The binder sat on a loop-rich, acid-studded face of inorganic pyrophosphatase from Actinomycetes, an enzyme that splits pyrophosphate into two phosphates. The patch mixed carboxylates with a few hydrophobic side chains and exposed glycines. The binder was an antibody Fv, with its heavy chain written H: and its light chain L:. Residues are numbered sequentially along each chain as shown, not by an antibody scheme.

Target sequence: MWEQANSLVGDAEIVIDRPAGTPHPKVSSFIYRLDYGFLSGTQGGDGEGIDVWVGSSPARTVSAVACTVDLLKRNAEVKFLWRCSSDEIALVEGFYAPQPQAPVVIHRPK

Starting binder: VH: EVQLQQSGADLVKPGASVKLSCTASGFSINTYPVHWVKQRPEQGLEWIGRIYARLDDIKYDPKFQGKATITTDTSSNTAYLQLSSLTSEDTAVYYCASLQYTRRGLRAYWGQGTSVTVSS VL: DIQMTQSPASLSASVGETVTITCRASGNIYGELAWYQQKQGKSPQLLVYSASNLADGVPSRFSGSGSGTQYSLKINSLQPEDFGSYYCQHLFRFPFTFGGGTKLEIK

Modelled complex:
């Protein structure tokens, strides 16, 4: 699973549409602390590109996955955490913590 | 207005190296990736590679590994293509391009091209 | 890596005719295909993205279609400004390879 995730993200064009420091478009108090966007040429659970968080680690790997259920959209998604250090994974967890559908974050095994 | 301005034509000897420039205006090369494309006389387009400076990510077509080196200087908003160990096969027009995705579409901007001639 | 096979390599047609250019991908590209027009001595210009979406400012006589491995660009009622070269490019996964091109010439 993790090798396939690394290949999927590594082979896709990453499109950043929510740069770090910008607010969530519907809830302005939720600030993106890392770059967030999607993988062009992929299909997520809603048929659109798979969402990705991008960190600054030199290791070009999927560090974790966030599994979300969105009751308003009535969908479930897997979001990749690409190049995220432990501190950056914690920032992503903090982004979701005040939200009603906080994800389960699964860390890449050592 | 988005523009990509490329360096002027170059006449070079076999075995030399050349460094081509592509300066963006109207957008930051840190925000959107820059692609390089080769076109030999009477031949089609070949994708060389692309650099996405914000993500510190460079991709090459395997055919150009070792031939081409793509870099950026974000402070001058300029991307570079360096070609090494030039041969007659490197005689071509070289384009830079920015493919700018959104969730709703794609816009493409191309430089005017730089002619490189390798002659003995 | 995905290779694009474009046909025909050259095509002669008269103003007012309708022509179709095809691209075949060596693997499924899921509609991630762009078409470009290149006029003599000029840079390429985007015509179509995502197989069927016209880029801004492109006349409606151009249309793209296809899915899977097979894609087409159709030009209805050719105009004098439509003569030149046409290229497909997949944008599915790196490397983003081009088709070999089609030179469209006036008959």
């Amino acid at each position: 699973m993790w090798e396939q995730a690394n290949s999927l993200v590594g082979d896709a064009e990453i499109v950043i549409d929510r740069p770090a420091g910008t607010p969530h478009p519907k809830v302005s108090s939720f600030i993106y602390r890392l770059d967030y966007g999607f993988l062009s040429g992929t299909q997520g659970g809603d048929g659109e590109g798979i969402d990705v968080w991008v960190g600054s680690s030199p290791a070009r790997t999927v560090s974790a996955v966030a599994c979300t259920v969105d009751l308003l959209k009535r969908n479930a998604e897997v979001k990749f955490l690409w190049r995220c250090s432990s501190d950056e994974i914690a920032l992503v967890e903090g982004f979701y913590a005040p939200q009603p559908q906080a994800p389960v974050v699964i860390h890449r095994p050592k | 207005e988005v523009q990509l301005q490329q360096s002027g034509a170059d006449l070079v000897k076999p075995g030399a190296s050349v460094k081509l420039s592509c300066t963006a205006s109207g957008f930051s090369i840190n925000t959107y990736p820059v692609h390089w494309v080769k076109q030999r006389p009477e031949q089609g387009l070949e994708w060389i590679g692309r650099i996405y400076a914000r993500l510190d990510d460079i991709k090459y077509d395997p055919k150009f590994q070792g031939k081409a080196t793509i870099t950026t200087d974000t402070s001058s908003n300029t991307a570079y293509l360096q070609l090494s160990s030039l041969t007659s096969e490197d005689t071509a027009v070289y384009y830079c391009a920015s493919l700018q995705y959104t969730r709703r579409g794609l816009r493409a901007y191309w430089g005017q091209g730089t002619s490189v001639t390798v002659s003995s | 890596d995905i290779q694009m096979t474009q046909s025909p390599a050259s095509l002669s047609a008269s103003v007012g005719e309708t022509v179709t250019i095809t691209c075949r991908a060596s693997g499924n590209i899921y509609g991630e295909l762009a078409w470009y027009q290149q006029k003599q001595g000029k840079s390429p210009q985007l015509l179509v993205y995502s197989a069927s979406n016209l880029a801004d400012g492109v006349p409606s006589r151009f249309s793209g279609s296809g899915s899977g491995t097979q894609y087409s660009l159709k030009i209805n009622s050719l105009q004098p400004e439509d003569f030149g070269s046409y290229y497909c490019q997949h944008l599915f996964r790196f490397p983003f390879t081009f088709g070999g091109g089609t030179k469209l010439e006036i008959k």

Nothing was measured in a lab: the structures were predicted, and each effect was called from how the structure prediction model rated the interface. Whether any of these designs really binds is unknown.

In the starting model, three heavy-chain arginines faced target acids: H:R50 paired with E13, H:R54 with D35, and H:R103 with D17 and D51. H:L55 rested on I14 and I16, and its backbone hydrogen-bonded to R83. H:D56 paired with R60, H:K59 hydrogen-bonded to the backbone of G10, and H:Y101 lay against E13, V15 and S40. On the light chain, L:E32 and L:F92 lay against G41, L:R93 against D11, and L:F94 against D11, A12 and E13. Each step below started from the incumbent, the best design so far.

The first step combined H:R50V, H:T102P and L:F94Y. H:R50 held the salt bridge to E13, H:T102 had only slight contact with F38, and L:F94 packed against D11, A12 and E13 while its backbone hydrogen-bonded to the backbone of D11. With the three replacements, the binder likely ranked far below the incumbent, which stayed as it was. The model no longer placed the binder with confidence, so no new contacts could be read. Losing the positive charge opposite E13 may have contributed, but the step did not separate the three.

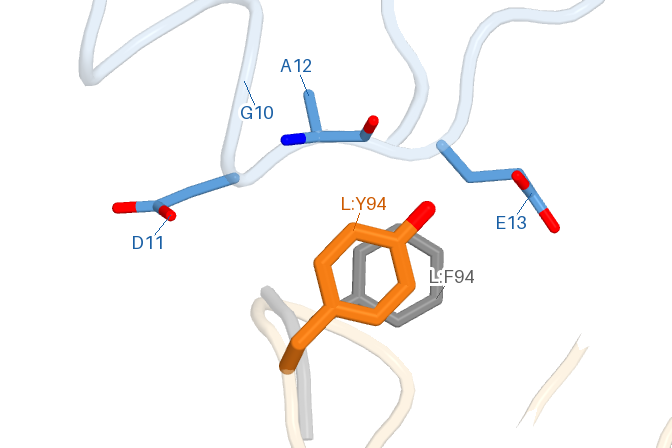
L:F94Y laid onto the earlier design's pose, near target residues G10, D11, A12 and E13, with the old side chain gray, the new one orange and the target blue. Only one of the repeated predictions is pictured each time, with dashes for its possible hydrogen bonds; a bond that most other predictions lack is treated as absent in the text.

The next step was L:N53S, in CDR-L2, where the asparagine had no steady contact with the target. The predicted affinity flag was FLAT, and the replacement was not carried forward. The serine made no steady contact either. H:R54 gained some packing on D35, with no visible benefit to the ranking. A small polar swap away from the interface would be expected to matter little.

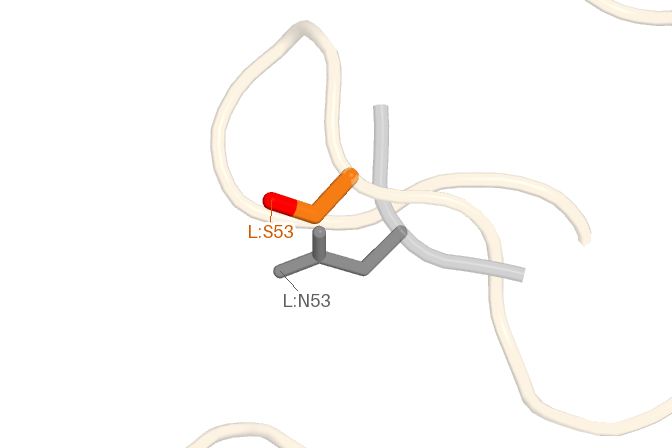
L:N53S, with no target residue close enough to be drawn.

L:F92L followed, in CDR-L3, where the phenylalanine lay against G41. With L:F92L in place, the binder was predicted to outperform the incumbent, and the leucine was carried forward. It touched S40 and G41 only lightly. H:R54 now packed on D35, but the H:D56 salt bridge to R60 and the H:K59 hydrogen bond to G10 were missing from the model. The contact list therefore does not explain the gain; a smaller, non-aromatic side chain may simply have suited the spot beside the glycine.

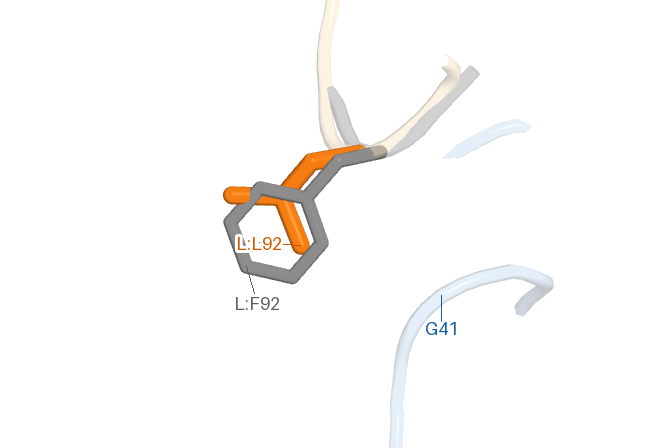
L:F92L beside target residue G41.

Another step joined H:R54A, H:D57E and L:F94R. H:R54 bridged to and packed on D35, H:D57 formed a salt bridge with R60, and L:F94 kept its place against D11, A12 and E13. With this trio the binder likely ranked far below the incumbent, and none of it was kept. The pose was again too uncertain to read. H:R54A removed the charge that answered D35, a plausible part of the loss, though the other two changes could have done as much.

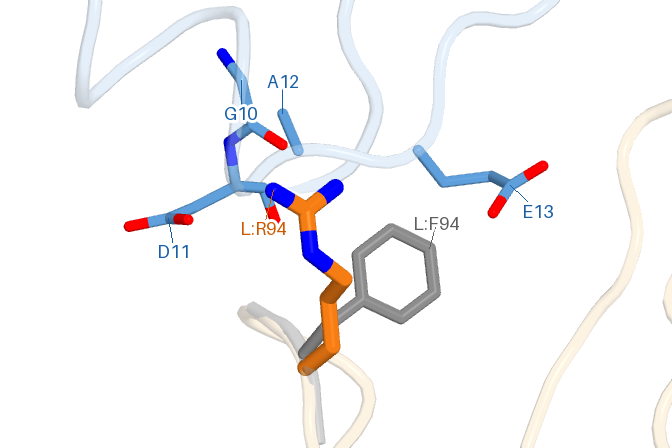
L:F94R laid onto the earlier design's pose, near target residues G10, D11, A12 and E13.

H:L55E, H:R103L and L:F96L were then tried together. H:L55 packed on I14 and I16, H:R103 bridged D17 and D51 and lay on F38, and L:F96 lightly touched E13. The predicted affinity flag was DOWN, by a wide margin, and the incumbent stood. No dependable contacts came out of the model. Two of the changes ran against the local chemistry, placing an acid beside isoleucines and a neutral side chain between two acids, but their shares cannot be told apart.

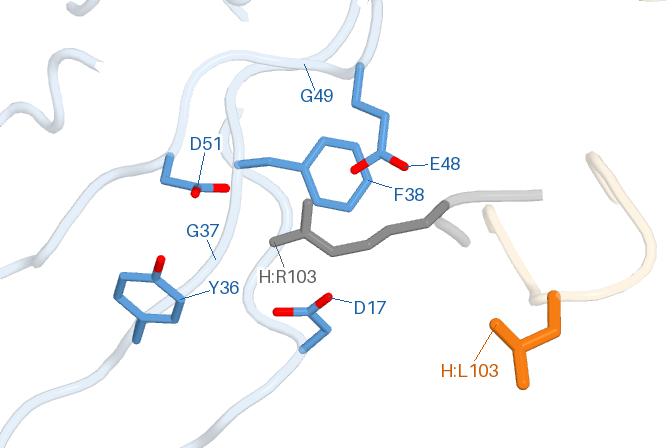
H:R103L laid onto the earlier design's pose, near target residues D17, Y36, G37, F38, E48, G49 and D51.

The step after that brought H:Y52A, L:E32I and L:F94E. H:Y52 made light contact with E13, I14 and I16, L:E32 lay against G41, and L:F94 held its usual position. With all three in place, the binder was predicted to underperform the incumbent badly, and they were dropped. The interface was not confidently modelled. L:F94E put a negative charge next to D11 and E13, where repulsion would be expected, but the other two changes may also have counted.

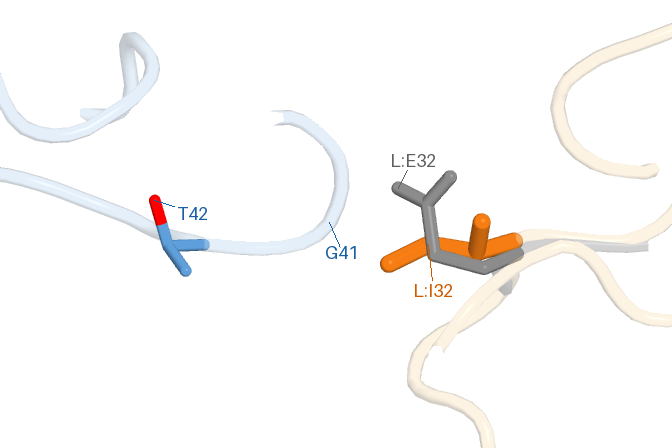
L:E32I laid onto the earlier design's pose, near target residues G41 and T42.

H:Y101F, in CDR-H3, was a single replacement. The tyrosine packed on E13, V15 and S40. With H:Y101F the binder likely ranked above the incumbent, and the phenylalanine was carried forward. It kept the same three contacts, and the H:D56 salt bridge to R60 and the H:K59 hydrogen bond to G10 returned to the model. The two side chains differ only by a hydroxyl, so a likely reason is that this polar group cost more at the contact than it gave back.

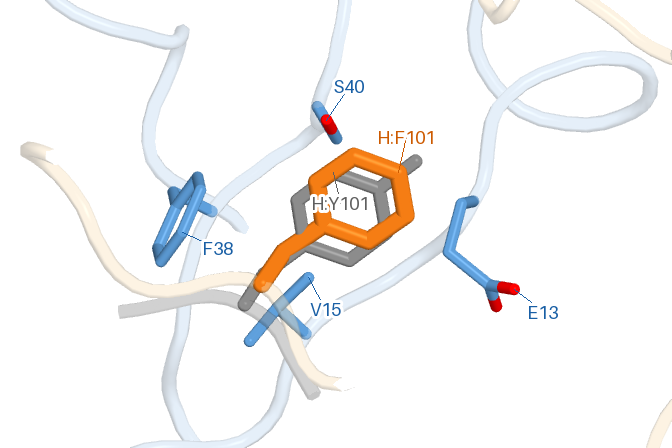
H:Y101F against target residues E13, V15, F38 and S40.

H:F101Y came next, restoring the tyrosine, along with H:T102K and L:R93I. H:F101 packed on E13, V15 and S40, H:T102 grazed F38, and L:R93 lay against D11. The predicted affinity flag was DOWN, again by a wide margin, and the incumbent was unchanged. The model gave no trustworthy placement. L:R93I took a positive charge away from D11, which may have hurt, but the step could not single it out.

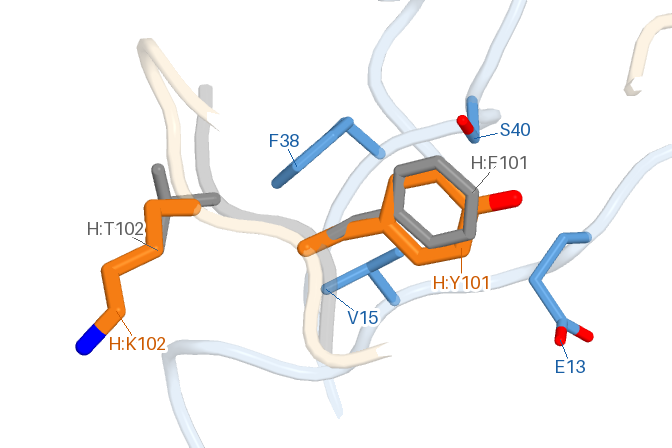
H:F101Y and H:T102K near target residues E13, V15, F38 and S40.

H:R54E, H:D57K and L:R93H were combined next. H:R54 bridged to D35, H:D57 bridged to R60, and L:R93 packed on D11. With these in place, the binder was predicted to underperform the incumbent by a large margin, and none was kept. Contacts could not be assigned. H:R54E set acid against acid at D35 and H:D57K set base against base at R60, so charge repulsion is the likely reason, shared in unknown proportion.

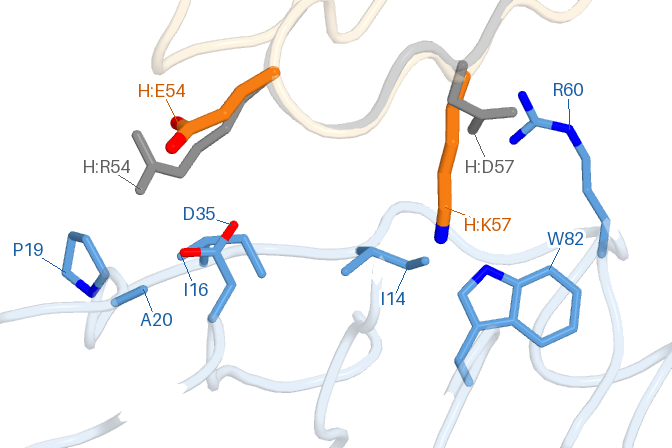
H:R54E and H:D57K laid onto the earlier design's pose, near target residues I14, I16, P19, A20, D35, R60 and W82.

H:T31N changed a CDR-H1 residue with no steady contact to the target. With H:T31N the binder likely ranked alongside the incumbent, and the threonine stayed. The asparagine found no steady contact either, which fits a polar-for-polar swap outside the working interface.

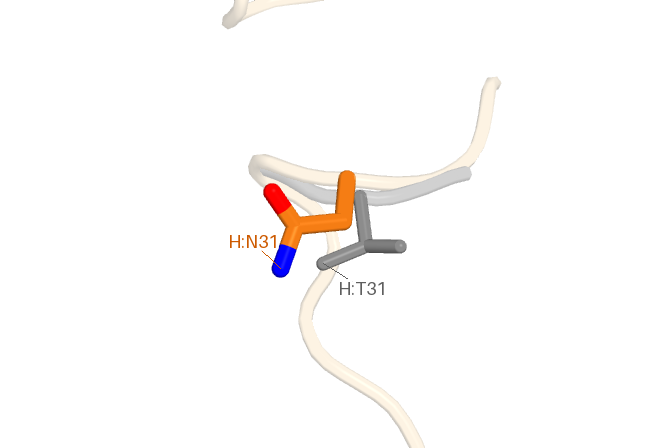
H:T31N, with no target residue close enough to be drawn.

L:R93K was tested alone, at the arginine that packed on D11. The predicted affinity flag was FLAT, and the arginine was retained. The lysine also packed on D11. Both side chains carry a positive charge, which probably explains why the swap made so little difference beside an acid.

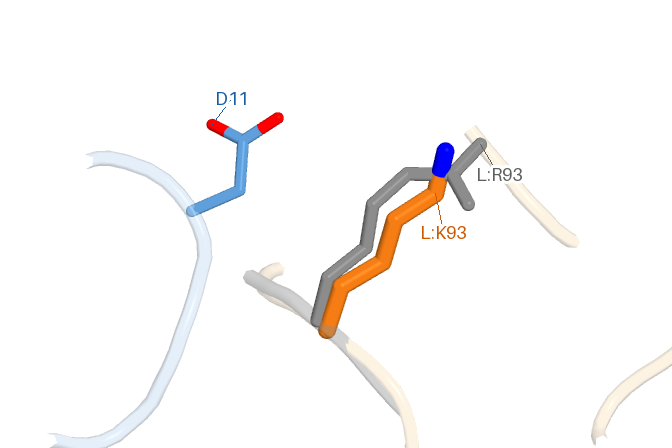
L:R93K against target residue D11.

H:R54S, L:L92A and L:F94Y formed the next set. H:R54 bridged to D35, L:L92 packed on G41, and L:F94 contacted D11, A12 and E13. With the set in place, the binder was predicted to underperform the incumbent heavily, and it was set aside. The pose could not be trusted. Serine cannot replace arginine's charge opposite D35, a possible cause, though the two light-chain changes remained equally open to blame.

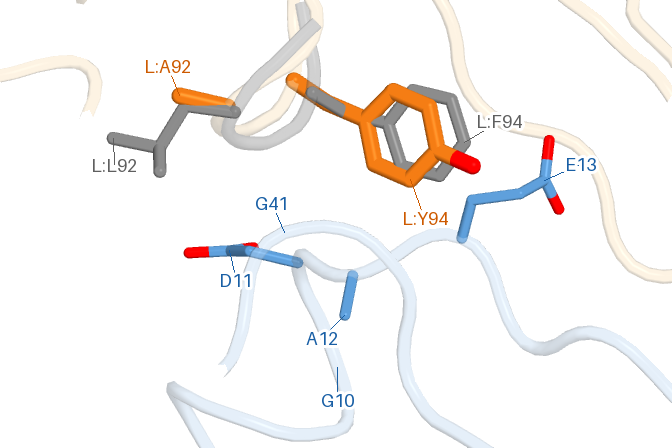
L:F94Y and L:L92A laid onto the earlier design's pose, near target residues G10, D11, A12, E13 and G41.

H:Y52F was then tried alone, at the CDR-H2 tyrosine in light contact with E13, I14 and I16. With H:Y52F the binder likely ranked alongside the incumbent, and it was not carried forward. The phenylalanine touched the same three residues just as lightly, while H:L55 lost its packing on I16. The hydroxyl appeared to matter little here.

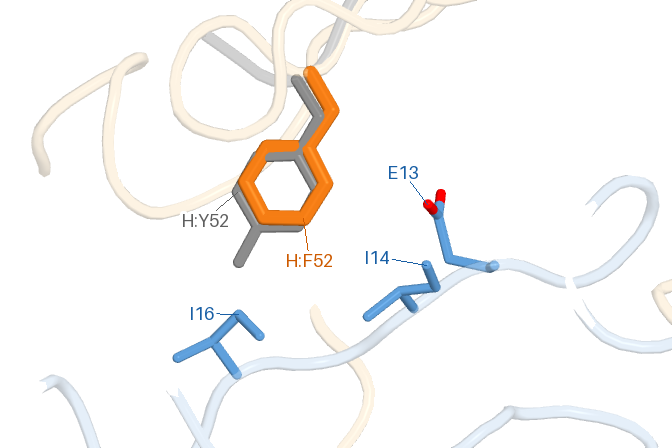
H:Y52F near target residues E13, I14 and I16.

H:Y52F returned together with L:E32N and L:F96Y. H:Y52 still touched E13, I14 and I16 lightly, L:E32 lay against G41, and L:F96 brushed E13. The predicted affinity flag was UP, and all three were carried forward. H:F52 now packed on I16, L:N32 touched G41 lightly, and L:Y96 still only brushed E13; H:L55 lost its packing on I16 and L:L92 its packing on G41. Since H:Y52F had been neutral alone, the gain probably needed one or both light-chain changes, but the contacts do not show which.

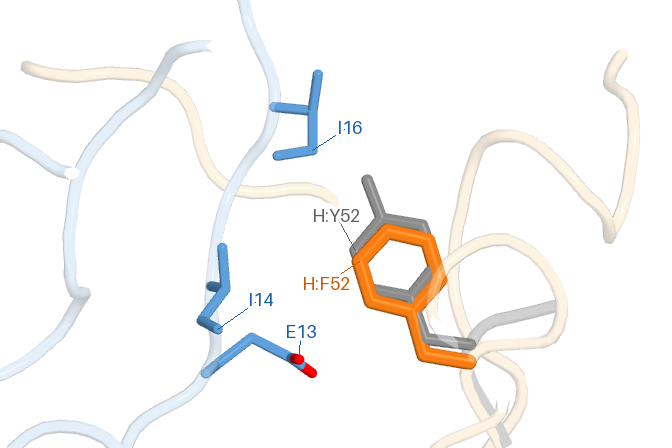
H:Y52F, as modelled in the combined step, near target residues E13, I14 and I16.

H:F101Y, H:T102Y and L:L92F were next, two of them restoring starting residues. H:F101 packed on E13, V15 and S40, H:T102 barely met F38, and L:L92 had light contact with S40 and G41. With the three in place, the binder was predicted to underperform the incumbent, and they were rejected. H:Y101 gained a hydrogen bond to S40 but no longer packed on E13, H:Y102 had no steady contact, and L:F92 touched the same residues as the leucine. The added hydrogen bond evidently did not offset the rest in the prediction, whichever change weighed most.

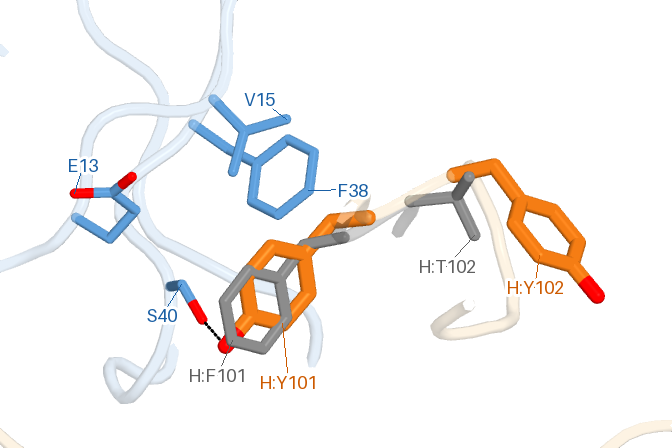
H:F101Y and H:T102Y near target residues E13, V15, F38 and S40.

L:R93I was also tested alone, at the arginine packed on D11. With L:R93I the binder likely ranked below the incumbent, and the arginine stayed. The isoleucine still packed on D11, but L:F94 lost its packing there and the H:R104 salt bridge to E48 disappeared, while H:R54 gained packing on D35. Loss of the positive charge beside D11 is the likely reason, in line with lysine having been tolerated.

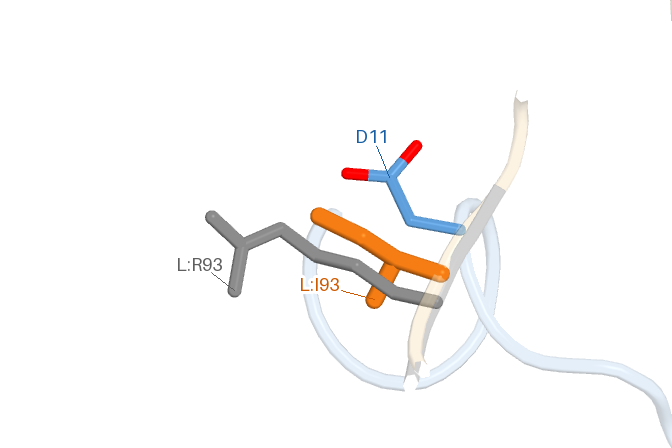
L:R93I against target residue D11.

The overall best was therefore the design carrying H:Y52F, H:Y101F, L:E32N, L:F92L and L:F96Y, predicted to rank far above the starting binder.

Best design: VH: EVQLQQSGADLVKPGASVKLSCTASGFSINTYPVHWVKQRPEQGLEWIGRIFARLDDIKYDPKFQGKATITTDTSSNTAYLQLSSLTSEDTAVYYCASLQFTRRGLRAYWGQGTSVTVSS VL: DIQMTQSPASLSASVGETVTITCRASGNIYGNLAWYQQKQGKSPQLLVYSASNLADGVPSRFSGSGSGTQYSLKINSLQPEDFGSYYCQHLLRFPYTFGGGTKLEIK

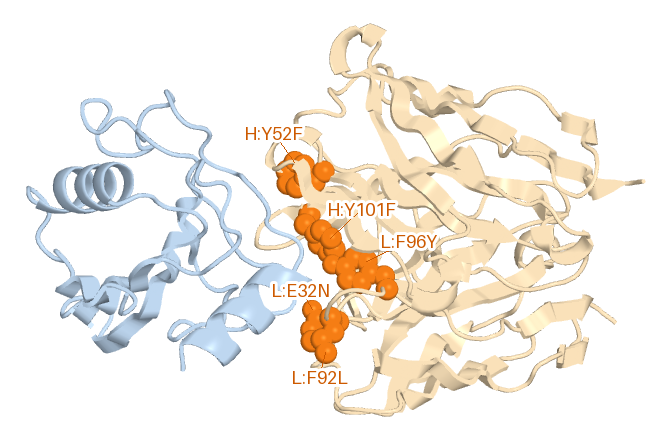
The whole final complex, with the target pale blue, the binder pale orange and the side chains that differ from the start shown as orange spheres.

The predictions favored a binder that meets this acidic face with positive charge. L:93 gave the clearest evidence: arginine and lysine ranked alike, and isoleucine alone ranked lower. H:R50, H:R54 and H:R103 faced E13, D35, and D17 with D51, and every set that removed one of them fell far behind, though always with other changes present. Keeping them basic is the cautious choice, as is keeping an acid at H:57 opposite R60.

H:101 favored a flat aromatic without a hydroxyl, so phenylalanine over tyrosine, against E13, V15 and S40. L:92, beside G41, favored leucine over phenylalanine; alanine was tried only within a failing set. H:L55 suited the isoleucines, and an acid there is best avoided, though that too was tested only in company. L:F94 is best left alone: tyrosine, arginine and glutamate each appeared only in sets that fell far behind, so the position is suspect to change rather than proven sensitive. H:52 accepted tyrosine or phenylalanine, while L:E32N and L:F96Y are supported only as part of a winning set. H:31 and L:53, away from the contacts, offered little to gain from the small polar swaps tried.